# Fitting an antibody to a helical patch on a transcription-repair coupling factor

A mostly helical surface that mixes leucine, methionine and proline with lysine and aspartate poses a chemical problem. A binder must cover the greasy side chains without stranding the charges beside them. Here that surface belonged to a Chitinophagaceae transcription-repair coupling factor, possibly a single domain of it, and the binder was an antibody Fv.

Target: MELKNSFVHHVYFWLKNPESKEDLQKLVEGLQVLSVVKEIKAFHIGKPAPTNREVIDSSYAVSWLNVFETEEDERIYQSHPLHLKFIADYSMLWQKVIVYDSLQF

Starting Fv: VH: QVQLQQSGAEVKKPGESLKISCKGSGYDFDTSKIGWVRQMPGKGLEWMGIISPKFGRSRYSPSFQGQVTISADKSISTAYMQWSSLKASDTAMYYCARYQVTVKKVDGEYTAEIEVIWGQGTMVTVSS VL: DIQMTQSPSTLSASVGDRVTITCRASQSIGILLAWYQQKPGKAPKLLIYQASKLESGVPSRFSGSESGTEFTLTISSLQPDDFATYYCQQFLIKPYTFGQGTKLEIK

All structures and outcomes were computed from models of the interface, not measured. Residues are numbered sequentially along each chain. Antibody residues carry HC (heavy chain) or LC (light chain), and unlabelled residues belong to the target. Each mutant was built on, and compared with, the template, meaning the best design so far.

1. The first mutant combined HC Phe55→Met and HC Arg57→Ser in CDR-H2 with LC Ile93→Gln in CDR-L3. The phenylalanine had rested against Lys26, Tyr90, Met92 and Leu93, the arginine had formed a salt bridge with Asp23, and the isoleucine had no lasting contact. Predicted binding was stronger, and this became the template. The methionine kept Tyr90 and Leu93, the serine touched Met92 and hydrogen-bonded to its backbone, and the glutamine stayed free. The HC Lys54 backbone gained a hydrogen bond to Lys26. Slimmer side chains may have let CDR-H2 settle more comfortably.

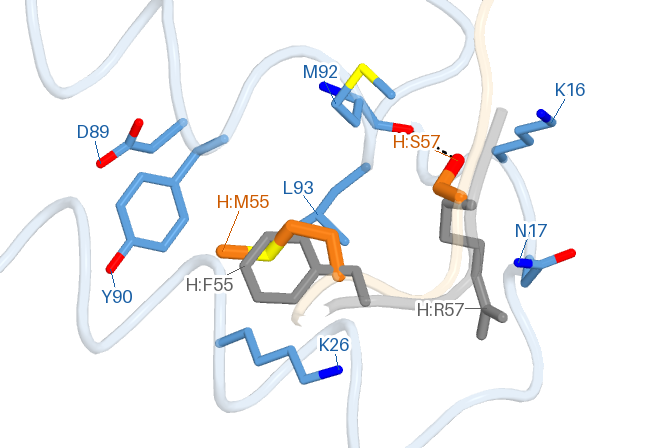
HC Phe55→Met and HC Arg57→Ser near Lys26, Tyr90, Met92 and Leu93, with old side chains gray, new ones orange and target residues blue. These views use one predicted model apiece and draw its polar contacts as dashes; the discussion ignores those that don't recur across predictions.

2. HC Gln100→His and HC Tyr110→His in CDR-H3 came with LC Tyr96→Glu. HC Tyr110 had covered His80, Pro81 and Leu82, while HC Gln100 only grazed Lys85 and LC Tyr96 grazed Ala88. The set was predicted to be neutral, and the template stayed. Both histidines kept their predecessors' contacts, and the glutamate brushed Ser91. One flat ring could apparently stand in for another over Pro81.

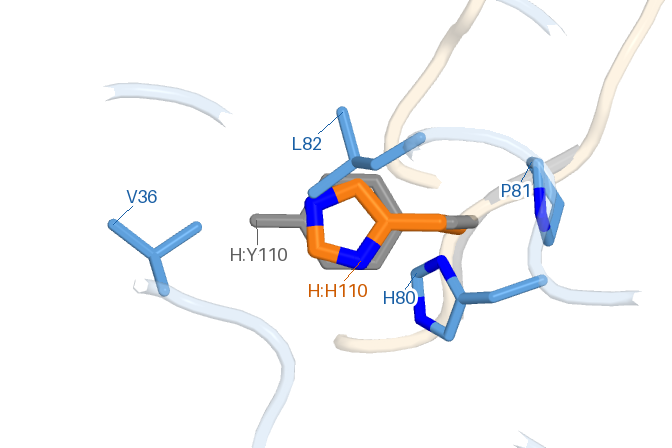
HC Tyr110→His beside His80, Pro81 and Leu82.

3. Next came HC Ser57→Asn, HC Ala112→Leu and LC Tyr96→Phe. The serine had held Met92, the alanine had sat against Pro81, and the tyrosine had skimmed Ala88. This mutant came out far behind in the prediction. No reliable binding arrangement emerged, so there were no new contacts to read. Leucine may have been too bulky for the alanine's place.

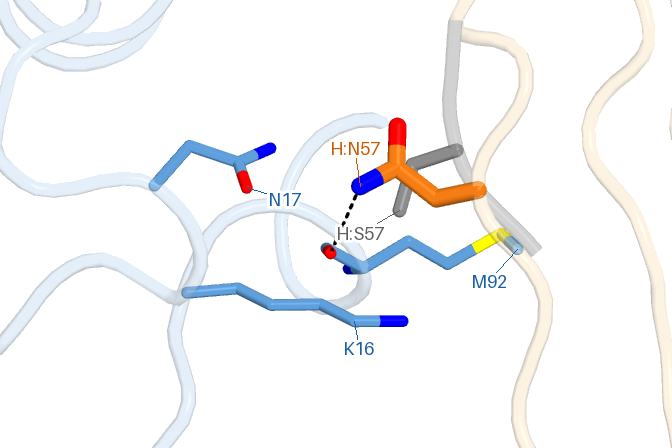
HC Ser57→Asn with Lys16, Asn17 and Met92.

4. HC Ser57→Thr was joined by LC Leu92→Trp and LC Tyr96→Phe. Beyond the serine's hold on Met92, the old residues had only brushed Ile87 and Ala88, respectively. The swaps were predicted to weaken binding. Threonine kept the backbone hydrogen bond but lost the packing, tryptophan just reached Gln78, and phenylalanine found no partner. The added bulk seemed to buy little useful contact.

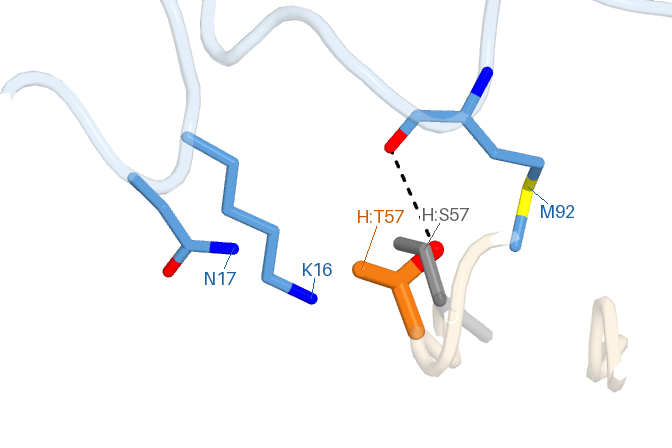
HC Ser57→Thr near Lys16, Asn17 and Met92.

5. HC Met55→Lys, HC Tyr110→Ile and LC Tyr96→His altered three loops. The methionine had lain against Tyr90 and Leu93, HC Tyr110 over His80 to Leu82, and LC Tyr96 at the edge of Ala88. Together they were predicted to be severely damaging, and the Fv could not be placed with confidence. A charge on a greasy patch and the loss of the ring over Pro81 were both plausible causes.

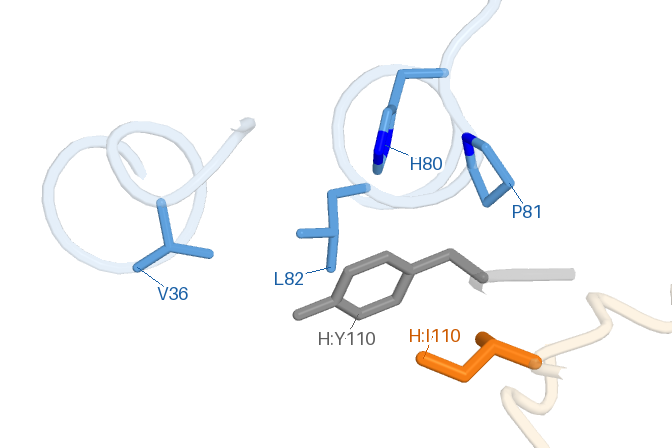
HC Tyr110→Ile, overlaid on the template's pose, with His80, Pro81 and Leu82.

6. This mutant carried HC Ile50→Leu, HC Ile51→Ser and HC Tyr110→Phe. HC Ile50 had pressed on Met92, HC Ile51 had grazed it, and the tyrosine had covered the Pro81 patch. Predicted binding was much weaker, with no dependable model of the complex. Position 51 usually faces into an antibody's core, so serine there may have loosened the base of CDR-H2.

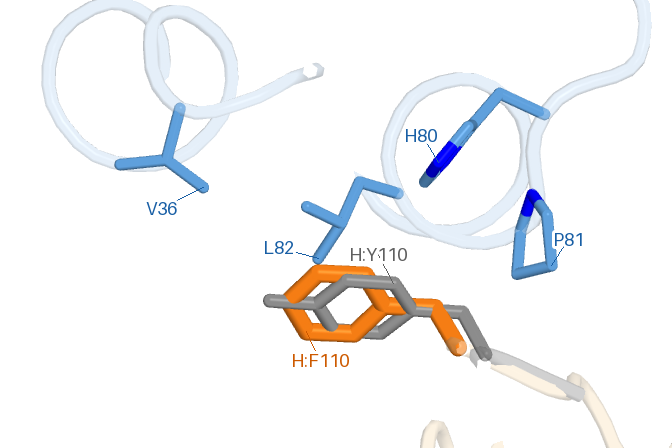
HC Tyr110→Phe next to His80, Pro81 and Leu82.

7. HC Ser58→Pro, HC Arg59→Lys and HC Tyr99→Trp were made together. The serine's backbone had hydrogen-bonded to Lys16. The arginine, despite its like charge near Lys16, had bonded to the backbones of Ser91 and Trp94, and the tyrosine had no persistent contact. The combination was predicted to be strongly deleterious, and its placement was uncertain. Proline may have distorted the strand, and lysine offers fewer hydrogen-bond donors than arginine.

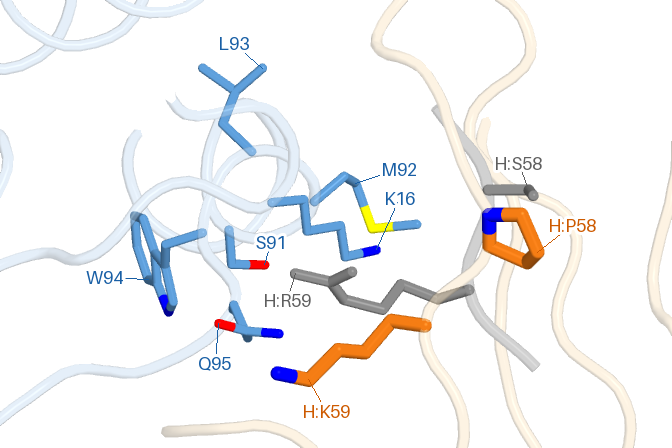
HC Arg59→Lys and HC Ser58→Pro near Lys16, Ser91, Met92 and Trp94.

8. HC Ile51→Met was paired with HC Ser57→Asp. The isoleucine had skimmed Met92, and the serine had touched it and bonded to its backbone. The pair fell far behind in the prediction and gave no trustworthy complex. Aspartate cannot donate a side-chain hydrogen bond as serine does, though methionine might equally have disturbed the loop's support.

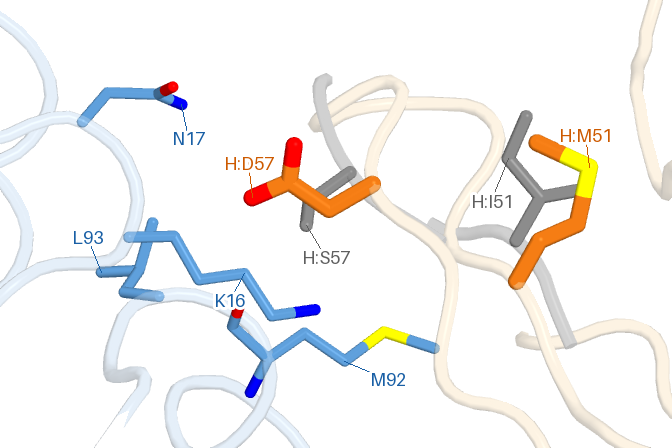
HC Ser57→Asp and HC Ile51→Met with Lys16, Asn17, Met92 and Leu93.

9. LC Gly30→Leu in CDR-L1 accompanied LC Lys94→Leu in CDR-L3. The glycine had made no regular contact, while the lysine had hydrogen-bonded to Ser91 and leaned on Met92. The swaps were predicted to be beneficial and were carried forward. LC Leu30 reached Gln78, and LC Leu94 kept Met92. The extra nonpolar cover probably outweighed the losses, which included the Ser91 bond, the hold of HC Ser57 on Met92 and the salt bridge from HC Lys33 to Asp89.

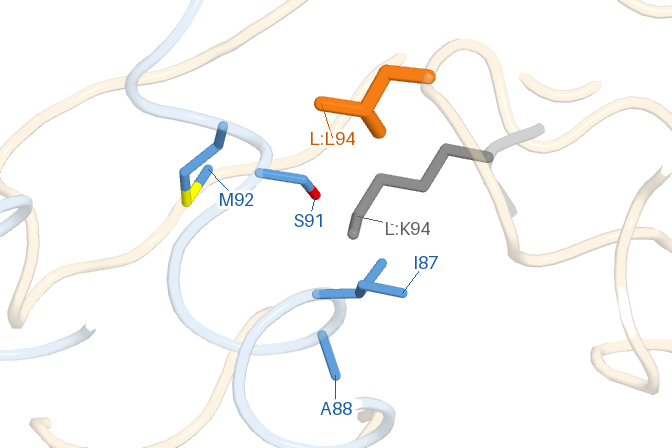
LC Lys94→Leu beside Ile87, Ala88, Ser91 and Met92.

10. HC Val103→His, HC Tyr110→Gly and LC Leu94→Glu each replaced a packing residue. The valine had touched Pro81 and Lys85, the tyrosine His80 to Leu82, and the leucine Met92. The prediction put this mutant far behind, without a credible bound position. Glycine removed the ring and glutamate put a charge by methionine, so both ends of the site probably suffered.

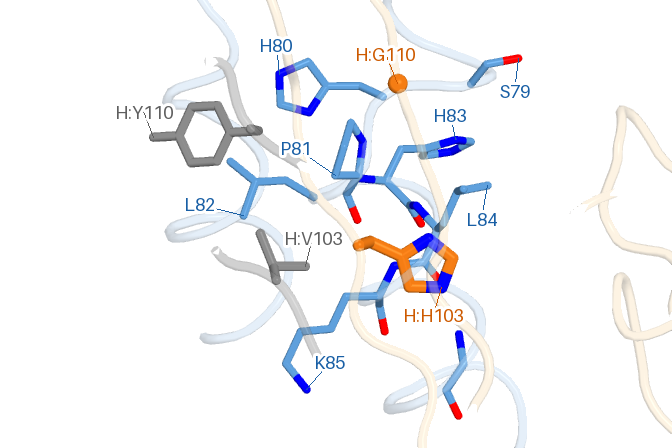
HC Val103→His and HC Tyr110→Gly, overlaid on the template's pose, near His80, Pro81, Leu82 and Lys85.

11. HC Tyr110→Arg came with LC Leu32→Val. The tyrosine had covered the Pro81 patch, and the leucine had met Leu84 and Ile87. These swaps were predicted to weaken binding greatly, and the docking was unreliable. Flexible, charged arginine was probably a poor substitute for a ring, and valine may have been too short to reach the helix.

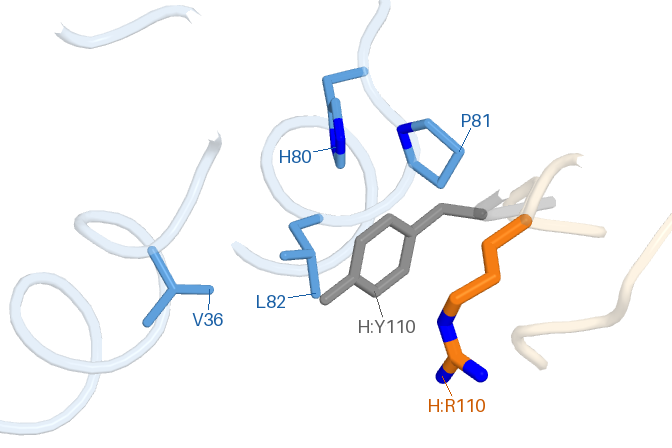
HC Tyr110→Arg, overlaid on the template's pose, with His80, Pro81 and Leu82.

12. HC Arg59→Lys and HC Tyr110→Phe returned, now with LC Phe91→Tyr. The arginine had lain against Lys16 and Met92 and bonded to the Met92 and Trp94 backbones. The tyrosine had covered its usual patch, and the phenylalanine had brushed Ile87. Predicted binding was weaker. HC Phe110 kept the whole patch, but HC Lys59 merely grazed Lys16 and LC Tyr91 lost touch. Losing the arginine's bonds was the likeliest cost, even though HC Ser57 and HC Ser58 gained hydrogen bonds to Lys16.

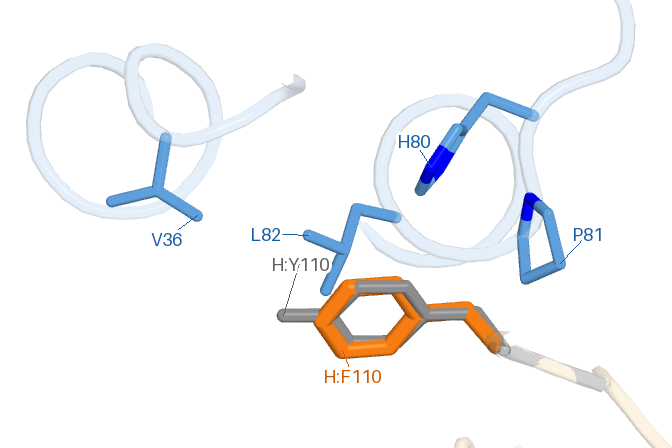
HC Tyr110→Phe alongside His80, Pro81 and Leu82.

13. HC Lys33→Arg in CDR-H1 was combined with HC Ile50→Pro and HC Ser57→Asn. The lysine had bonded to the Ala88 backbone, and the other two had lightly touched Met92. The set was predicted to be highly deleterious. Yet arginine kept that bond and added a salt bridge to Asp89, and asparagine bonded to Asp23. Proline made no contact, and HC Arg59 lost its bond to Met92. A strand distorted by proline may have cancelled the polar gains.

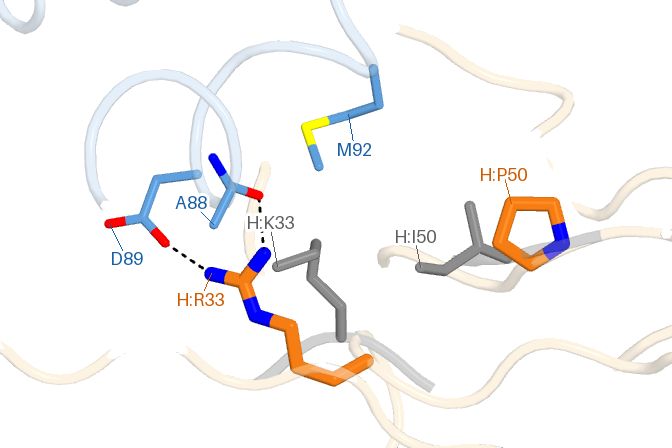
HC Lys33→Arg and HC Ile50→Pro near Ala88, Asp89 and Met92.

14. LC Leu92→Val and LC Leu94→Arg both lay in CDR-L3, where the first leucine had grazed Ile87 and the second had rested on Met92. Predicted binding dropped sharply. Valine fell out of contact, and arginine bonded to Ser91 but left Met92. As in mutant 9, nonpolar cover here appeared to be worth more than that hydrogen bond.

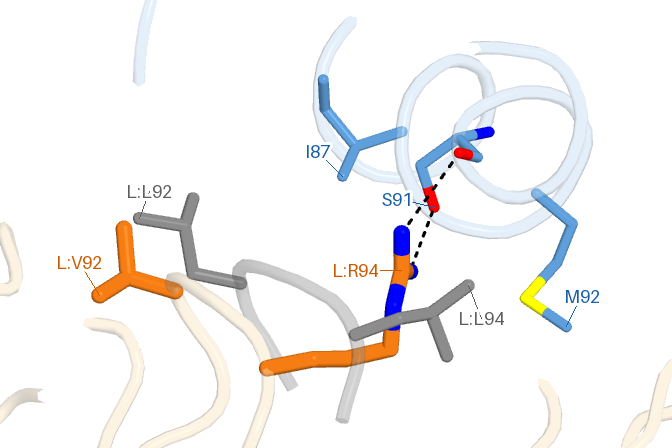
LC Leu94→Arg and LC Leu92→Val with Ile87, Ser91 and Met92.

15. HC Ser32→Gly, LC Leu30→Tyr and LC Tyr96→Arg were tried together. The serine had no stable contact, the leucine had met Gln78, and the tyrosine had skimmed Ala88 and Ser91. This mutant came out ahead in the prediction and became the template. The new residues had the same partners as the old, so their contacts did not explain the gain. Subtle reseating may have helped, since HC Val101 now reached Leu84, HC Val103 reached Leu82, and HC Lys33 packed against Asp89.

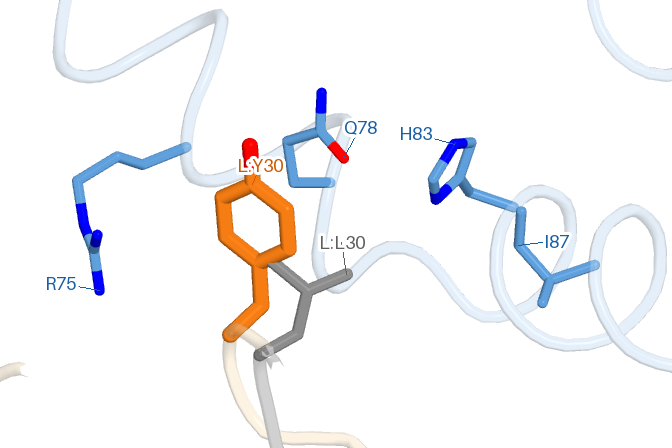
LC Leu30→Tyr near Arg75, Gln78, His83 and Ile87.

Mutant 15 was the best overall, with a confidently modelled interface and predicted binding far stronger than at the start. It carried HC Ser32→Gly, HC Phe55→Met, HC Arg57→Ser, LC Gly30→Tyr, LC Ile93→Gln, LC Lys94→Leu and LC Tyr96→Arg.

Final Fv: VH: QVQLQQSGAEVKKPGESLKISCKGSGYDFDTGKIGWVRQMPGKGLEWMGIISPKMGSSRYSPSFQGQVTISADKSISTAYMQWSSLKASDTAMYYCARYQVTVKKVDGEYTAEIEVIWGQGTMVTVSS VL: DIQMTQSPSTLSASVGDRVTITCRASQSIYILLAWYQQKPGKAPKLLIYQASKLESGVPSRFSGSESGTEFTLTISSLQPDDFATYYCQQFLQLPRTFGQGTKLEIK

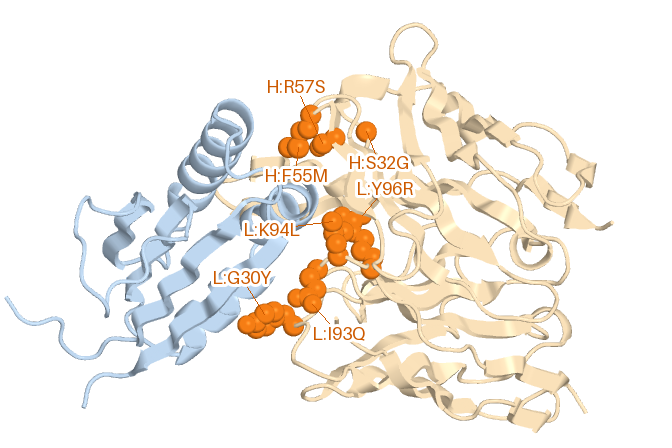
The whole final complex, with the target pale blue, the binder pale orange and side chains that differ from the start as orange spheres.

Because swaps always came in groups, the lessons for single positions remain inferences. The predictions favored nonpolar cover over two regions. Around Met92 and Leu93, that meant HC Met55 and LC Leu94. Along the stretch from Gln78 to Ala88, it meant a flat ring at HC 110, compact HC Val101, HC Val103 and HC Ala112, LC Leu32 on Leu84, and a sizeable side chain at LC 30 for Gln78.

The favored polar partners were HC Arg59 for the Met92 backbone and HC Lys33 for Asp89, with small HC Ser57 near the former. The predictions argued against charges at HC 55 or LC 94, against losing the ring at HC 110, and against disturbing HC Ile50, HC Ile51 or the strand leading to HC Arg59.